The starting design is a 64-residue minibinder that sits with two helices, and the loop between them, against a mostly helical face of its target, a DUF305 domain-containing protein from Hyphomicrobiales. All structures and outcomes here are computed, with a structure prediction model judging each interface in place of an experiment.

Target sequence: MKSPSQFRQLVSNLMSVCNLGIEKFGDETAYLVAMNNSMERMMYDMVVSPTGALDHDFVEMMTPHHRGAIDMAQNYLRFGSNEQLKRIAQEIIVDQQQEIAAMRLAIGEQLPPSVPAPTQVGKY

Starting binder sequence: VKISPEDKRTLKRHYRKHLRLARLAGNPKPAWSREEIARQLRNTIFPDEPYTVEDLLKALEGIE

Computed backbone of the complex, before any changes:
Amino acid sequence: MKSPSQFRQLVSNLMSVCNLGIEKFGDETAYLVAMNNSMERMMYDMVVSPTGALDHDFVEMMTPHHRGAIDMAQNYLRFGSNEQLKRIAQEIIVDQQQEIAAMRLAIGEQLPPSVPAPTQVGKY
Amino acid sequence: VKISPEDKRTLKRHYRKHLRLARLAGNPKPAWSREEIARQLRNTIFPDEPYTVEDLLKALEGIE
Repeated sequence: MKSPSQFRQLVSNLMSVCNLGIEKFGDETAYLVAMNNSMERMMYDMVVSPTGALDHDFVEMMTPHHRGAIDMAQNYLRFGSNEQLKRIAQEIIVDQQQEIAAMRLAIGEQLPPSVPAPTQVGKY
Repeated sequence: VKISPEDKRTLKRHYRKHLRLARLAGNPKPAWSREEIARQLRNTIFPDEPYTVEDLLKALEGIE
């Protein structure tokens, strides 16, 4: 790949092919758009500049890969109706978040704190 | 609030996996505390259940 703009054009061209023939099917069309957007961001973010440190470069490539899978699972939870697939999607989210944390731990990186859940109070 | 037996099994399974991942990563302590794991699981696995983080923490006591 000779330049970032050439890579972005390649990704854009591939996504245009993936979007061909998407017809408006209400929720299914919106789901397919969301999935294609998640894939595009993932592919873009996975092209990292190598540092010569294989372990570090592995983690930096795998982190956005896992983030993409989490996003796709979240897309299914938003649009899907199969209860078994919903449980599998929930498992994917938890497992891949924990794997990101473990990979970063393995190379000595600091971990971001967990996001709080402040909405459990019906305070008004 | 009482956690159903099925939900307790799910909670413990995920926490034990997190402990296993820490050992695989070569660390004696997991990346997230019990409270952080309880919060993650409440938000992701049990979003519609009335469980508090404290309820989930109590269910995780003694798990290794």

Along the binder's first helix, Arg13 and Lys17 form salt bridges with target Glu91 and Asp95, His14 hydrogen-bonds to Glu91, and His18, Leu21 and Ala25 follow the target helix from Gln98 to Ala106. The loop adds contacts through Asn27, Ala31 and Trp32. In the second helix, Gln40, Leu41, Thr44 and Ile45 gather around target Val94. Throughout, residues numbered 87 or higher belong to the target, and the rest to the binder. Each variant is made from and compared with the current lead, initially this design.

The first variant combines Lys17→Tyr, Ala25→Met and Arg39→Met. Lys17 pairs with target Asp95, Ala25 lies against Leu105 and Ala106, and Arg39, in the second helix, touches Pro116. By the model, the variant is far less likely to bind, and it cannot be placed on the target with confidence. A lost salt bridge or crowding at position 25 could be responsible, but the three effects cannot be separated.

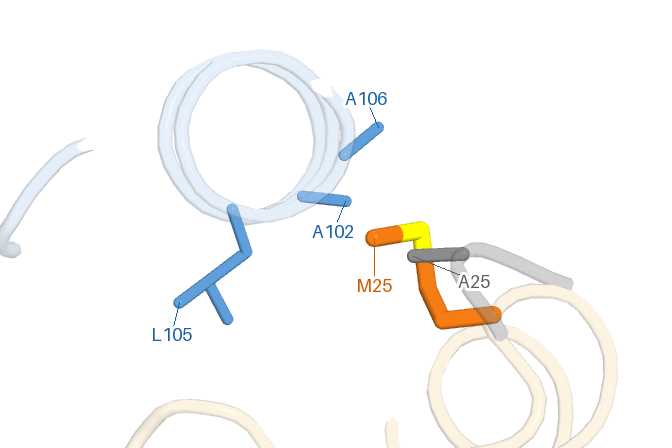
Ala25→Met is shown with the old side chain in gray, the new one in orange, and target Ala102, Leu105 and Ala106 in blue. These views use one predicted model apiece and draw its polar contacts as dashes; the text counts only contacts that most of the models share.

Leu21→Gln changes a first-helix residue that rests on target Gln98, Glu99 and Ala102. Predicted binding is much weaker, and no reliable arrangement of the complex emerges. Glutamine has comparable reach but ends in a polar amide, which probably makes a poor cover for the methyl group of Ala102 and the carbon stems of its neighbours.

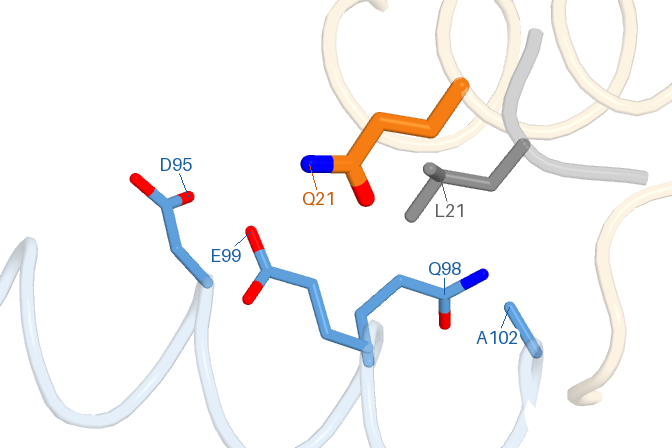
Leu21→Gln is shown beside target Asp95, Gln98, Glu99 and Ala102.

Leu21→Phe offers an aromatic ring to the same patch of Gln98, Glu99 and Ala102. This variant is predicted to bind more weakly, though the loss is smaller than with glutamine. Its placement is also uncertain. The ring preserves nonpolar character, but may be too broad and rigid for the space leucine occupies.

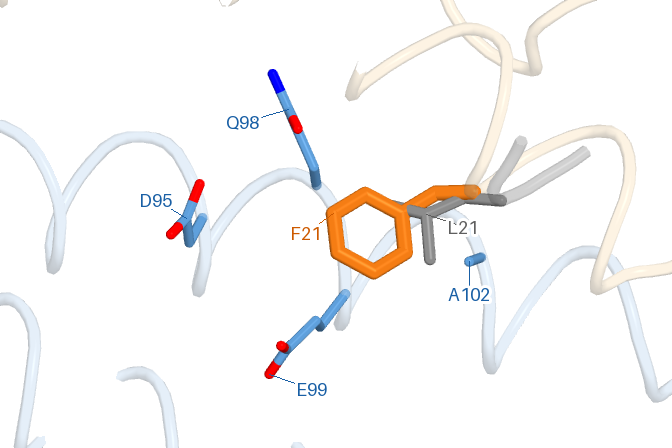
Leu21→Phe is shown beside target Asp95, Gln98, Glu99 and Ala102.

Leu21→Val shortens the side chain that covers this patch. The model finds the variant far less likely to bind and settles on no dependable pose. Valine may fail to reach the target, and its branching next to the backbone is less suited to a helix. Together, the three substitutions suggest that position 21 needs leucine's length and shape as well as its hydrophobicity.

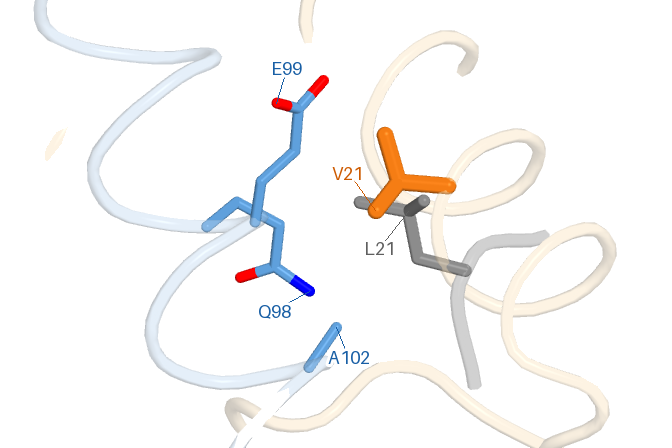
Leu21→Val appears with target Gln98, Glu99 and Ala102.

Arg13→Asn, Leu41→Ile and Asn43→Met are made together. Arg13 bridges to target Glu91 and Leu41 touches Val94, while Asn43, in the second helix, has no consistent partner. The result is a large fall in predicted binding, with no trustworthy contacts to inspect. Neutral asparagine cannot keep the salt bridge, and isoleucine may fit Val94 differently, but no single change can be blamed.

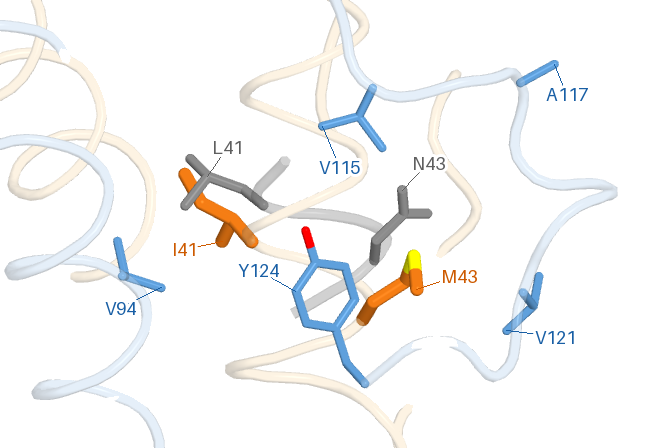
Asn43→Met and Leu41→Ile are drawn with target Val94, Val115, Ala117, Val121 and Tyr124.

Asn27→Lys alters a loop residue that lies against target Leu105. The variant is predicted to bind more tightly and becomes the current lead. Lys27 keeps the Leu105 contact, and binder Ala31 now meets target Ala101. Lysine's flexible hydrocarbon stem plausibly suits leucine better than a short amide does, while allowing the charged tip to remain in water.

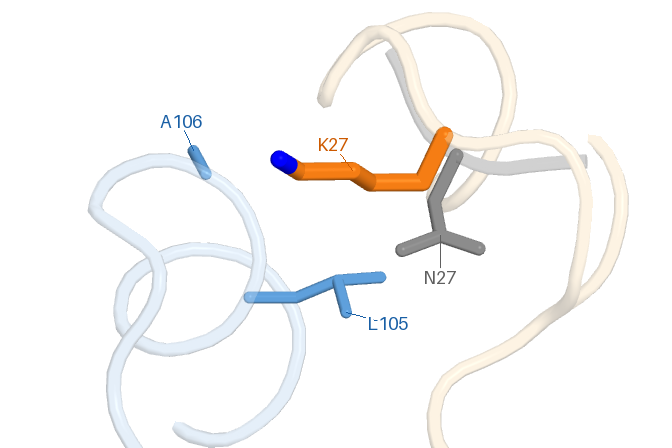
Asn27→Lys is shown next to target Leu105 and Ala106.

With Lys27 carried forward, Ala25→Trp enlarges the first-helix residue facing target Leu105 and Ala106. Binding becomes far less likely, by the model, which gives no convincing placement for the binder. The helices probably approach so closely here that there is room for a methyl group but not an indole ring.

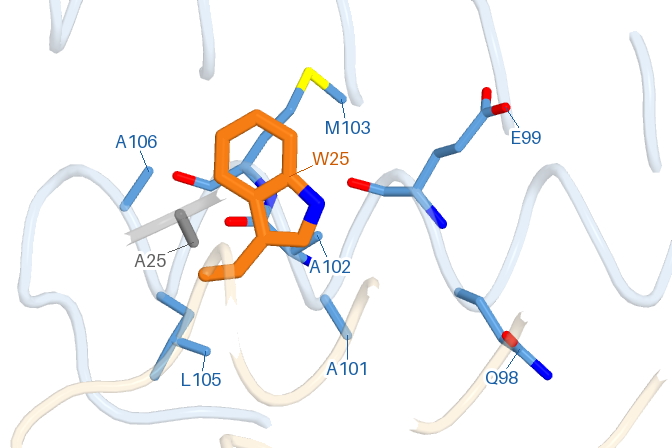
Ala25→Trp, laid onto the earlier design's pose, is shown with target Gln98, Glu99, Ala101, Ala102, Met103, Leu105 and Ala106.

Ile37→Thr affects a second-helix residue that only grazes target Gln98. The variant is predicted to bind much more weakly. Thr37 has no steady contact with the target, and the binder shifts. His18 loses a hydrogen bond to Gln98, Ala25 leaves Leu105 and Trp32 leaves Ala101, while new contacts join His14 to Gln98, Lys27 to Ala106 and Ala31 to Leu105. Isoleucine may therefore help hold the binder in shape, a role that a smaller, polar residue would fill poorly.

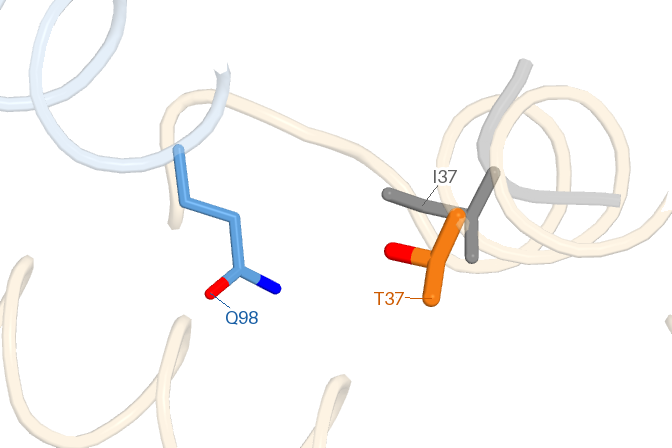
Ile37→Thr appears with target Gln98.

His18→Glu replaces a first-helix ring that both leans on target Gln98 and hydrogen-bonds to it. The model rates this variant more likely to bind, so Glu18 joins Lys27 in the current lead. Glu18 keeps a hydrogen bond to Gln98 without the packing. Elsewhere, His14 gains a backbone hydrogen bond with Gln98, and binder Thr10 bonds to target Arg87. Against this, Arg13 comes near the like charge of Arg87, Trp32 loses Ala101 and Gln40 loses Val94. A carboxylate is a good acceptor for glutamine's amide hydrogens, which may explain the gain together with the added bonds.

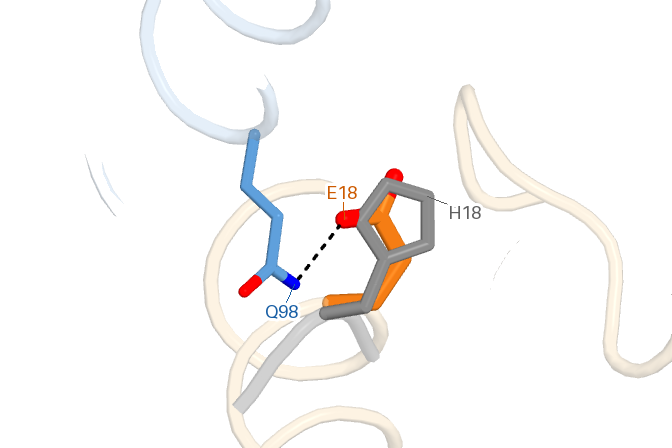
His18→Glu appears with target Gln98.

Ile45→Leu moves a branch in a second-helix side chain that touches target Gln90 and Val94. Predicted binding drops sharply. Leu45 retains both partners, but the binder changes position, losing the hydrogen bonds from Thr10 to Arg87 and from His14 to Gln98. New packing at Gln98 and Ala101, and the separation of Arg13 from Arg87, evidently do not compensate. Isoleucine's shape may set the alignment on which those bonds depend.

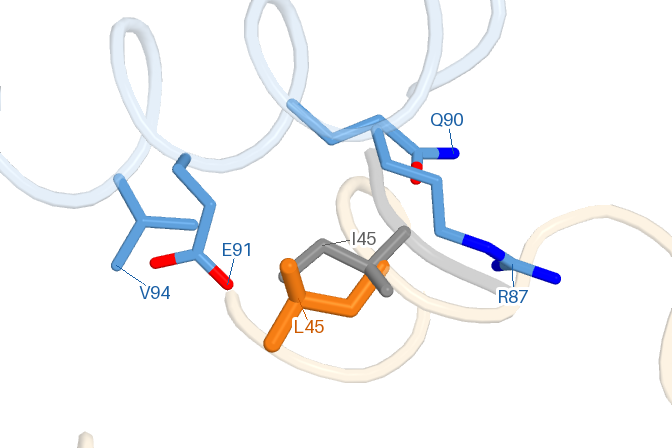
Ile45→Leu is shown among target Arg87, Gln90, Glu91 and Val94.

Another variant brings together His14→Met, Ala25→Phe and Pro47→His. His14 hydrogen-bonds to target Glu91 and Gln98 and rests on Val94, Ala25 faces Leu105 and Ala106, and the loop residue Pro47 just brushes Gln90. The combination is far less likely to bind, by the model, and its pose is unresolved. Methionine cannot reproduce histidine's side-chain hydrogen bonds, and phenylalanine may crowd position 25 as tryptophan seems to, although neither effect is isolated.

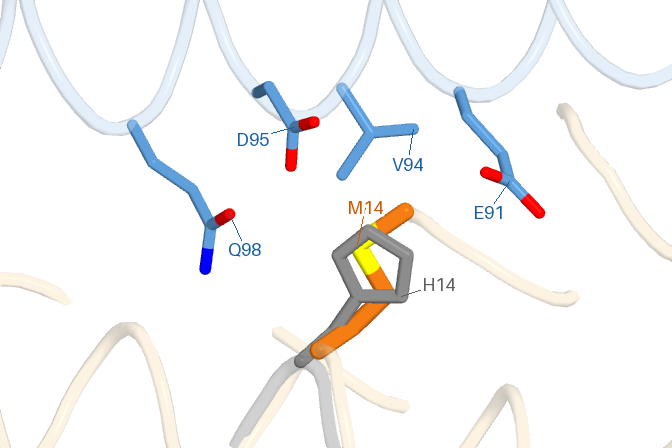
His14→Met is drawn with target Glu91, Val94, Asp95 and Gln98.

Lys27→Trp returns to the loop position that contacts target Leu105. Much weaker binding is predicted. Yet Trp27 still lies on Leu105 and adds a hydrogen bond to its backbone, while Ala31 gains Leu105 and Ile45 gains Arg87. These contacts do not explain the loss, and they show that an interface can gain contacts without improving.

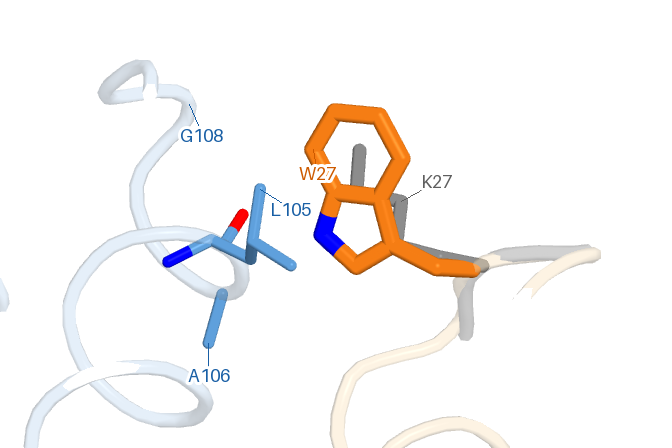
Lys27→Trp is shown beside target Leu105, Ala106 and Gly108.

Gly62→Glu lies near the binder's C-terminus, where glycine has no lasting contact with the target. Predicted binding is essentially unchanged, and the change is not kept. Glu62 likewise finds no partner, so the added charge presumably stays in solvent.

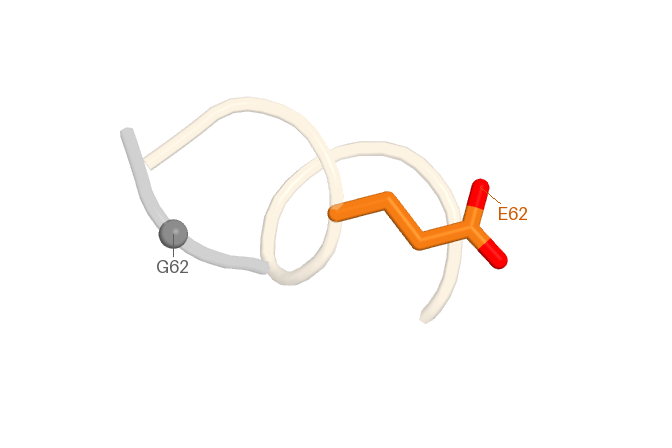
Gly62→Glu is shown with the old binder laid onto the new pose and no target residue close enough to draw.

Thr44→Val swaps a hydroxyl for a methyl group in the second helix, where threonine touches target Gln90, Ile93 and Val94 and makes a backbone hydrogen bond with Gln90. The model finds the variant about as likely to bind, and the current lead stands. Val44 preserves all these interactions, suggesting that the shared branched shape matters more than the hydroxyl.

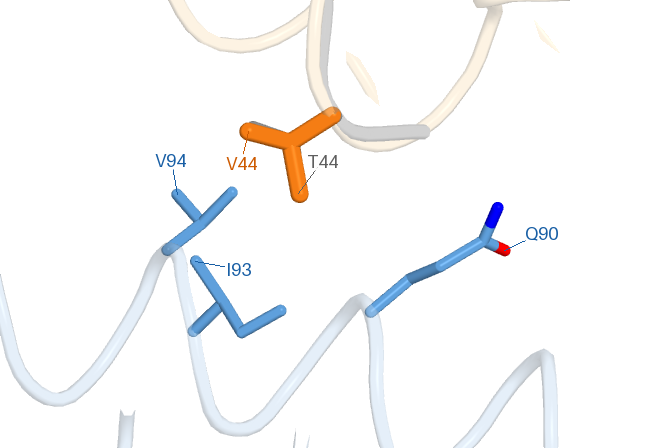
Thr44→Val appears with target Gln90, Ile93 and Val94.

Thr44→Val is then combined with Trp32→Tyr and Gln40→Leu. In the current lead, Thr44 has the contacts just described, Trp32 in the loop lies on target Gln97 and Gln98, and Gln40 only skims Gln97 and Val115. This variant is predicted to bind more tightly, and all three changes pass into the current lead. Tyr32 contacts Gln98, Ala101 and Val115, Leu40 reaches Val94, Val44 adds Pro118, and the unchanged Ile37 settles against Gln98. A more continuous nonpolar surface around target Val94 and the adjacent loop is a plausible cause. Since Val44 alone makes little difference, the gain probably involves one or both of the other changes, perhaps in cooperation with it.

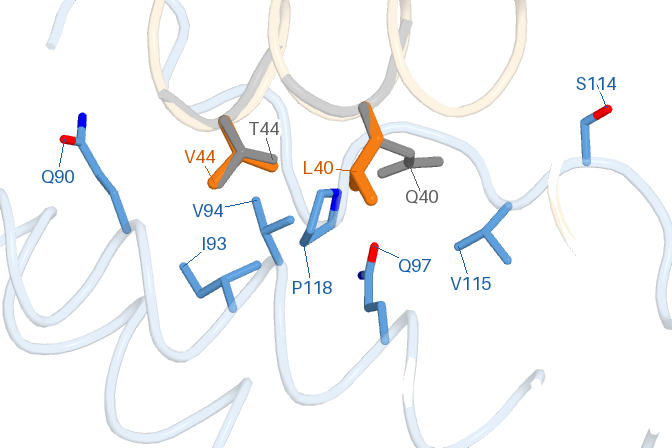
Thr44→Val and Gln40→Leu are shown with target Gln90, Ile93, Val94, Gln97, Ser114, Val115 and Pro118.

Lys17→Leu, Lys27→Arg and Leu40→Met are applied together. Lys17 now forms salt bridges with both target Asp95 and Glu99, Lys27 touches Leu105, and Leu40 touches Val94. By the model, binding is far less likely. Leu17 makes only glancing contact with Asp95 and Gln98, whereas Arg27 keeps Leu105 and hydrogen-bonds to its backbone, and Met40 covers Val94 and Gln97. The lost salt bridges are the most evident explanation, though the other two changes may contribute.

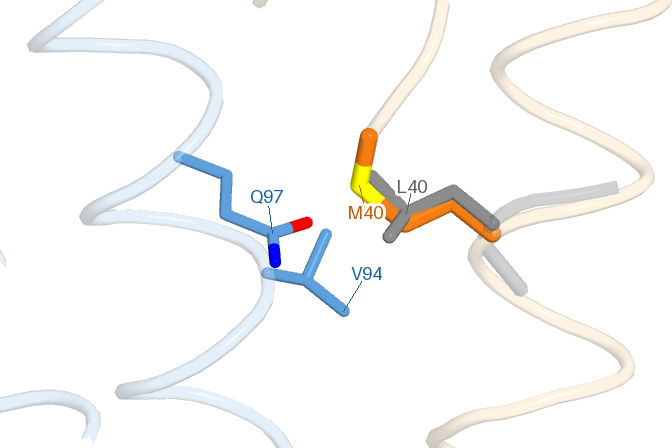
Leu40→Met is drawn beside target Val94 and Gln97.

The best design overall carries His18→Glu, Asn27→Lys, Trp32→Tyr, Gln40→Leu and Thr44→Val. It is predicted to bind much more tightly than the starting design, and its interface is modelled with confidence.

Final binder sequence: VKISPEDKRTLKRHYRKELRLARLAGKPKPAYSREEIARLLRNVIFPDEPYTVEDLLKALEGIE

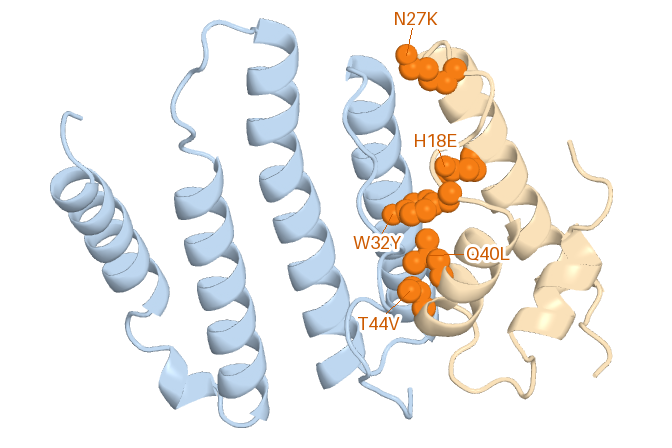
The whole final complex is shown with the target in pale blue, the binder in pale orange, and side chains that differ from the start as orange spheres.

The predictions favor a binder that surrounds target Val94 with aliphatic side chains, here Leu40, Leu41, Val44 and Ile45. Threonine serves about as well as valine at position 44 when tested alone, but position 45 strongly prefers isoleucine to leucine. Farther along the target helix, the favored arrangement has leucine at 21 against Gln98 and Ala102, a small residue at 25 against Leu105 and Ala106, and lysine at 27 over Leu105. Tyr32 spans Gln98, Ala101 and Val115, and Ile37 appears to matter more than its modest contact suggests.

On the polar side, the predictions favor hydrogen-bonding partners for target Gln98, supplied by Glu18 and His14, while Thr10 bonds to Arg87. They also support keeping the positive charges of Arg13 and Lys17 opposite Glu91, Asp95 and Glu99, although the evidence for positions 13, 14 and 17 comes only from combined changes. The changes to avoid, by the model, are bulky rings at 25 or 27, a polar, shorter or aromatic replacement at 21, a small polar residue at 37, and probably any removal of the salt bridges.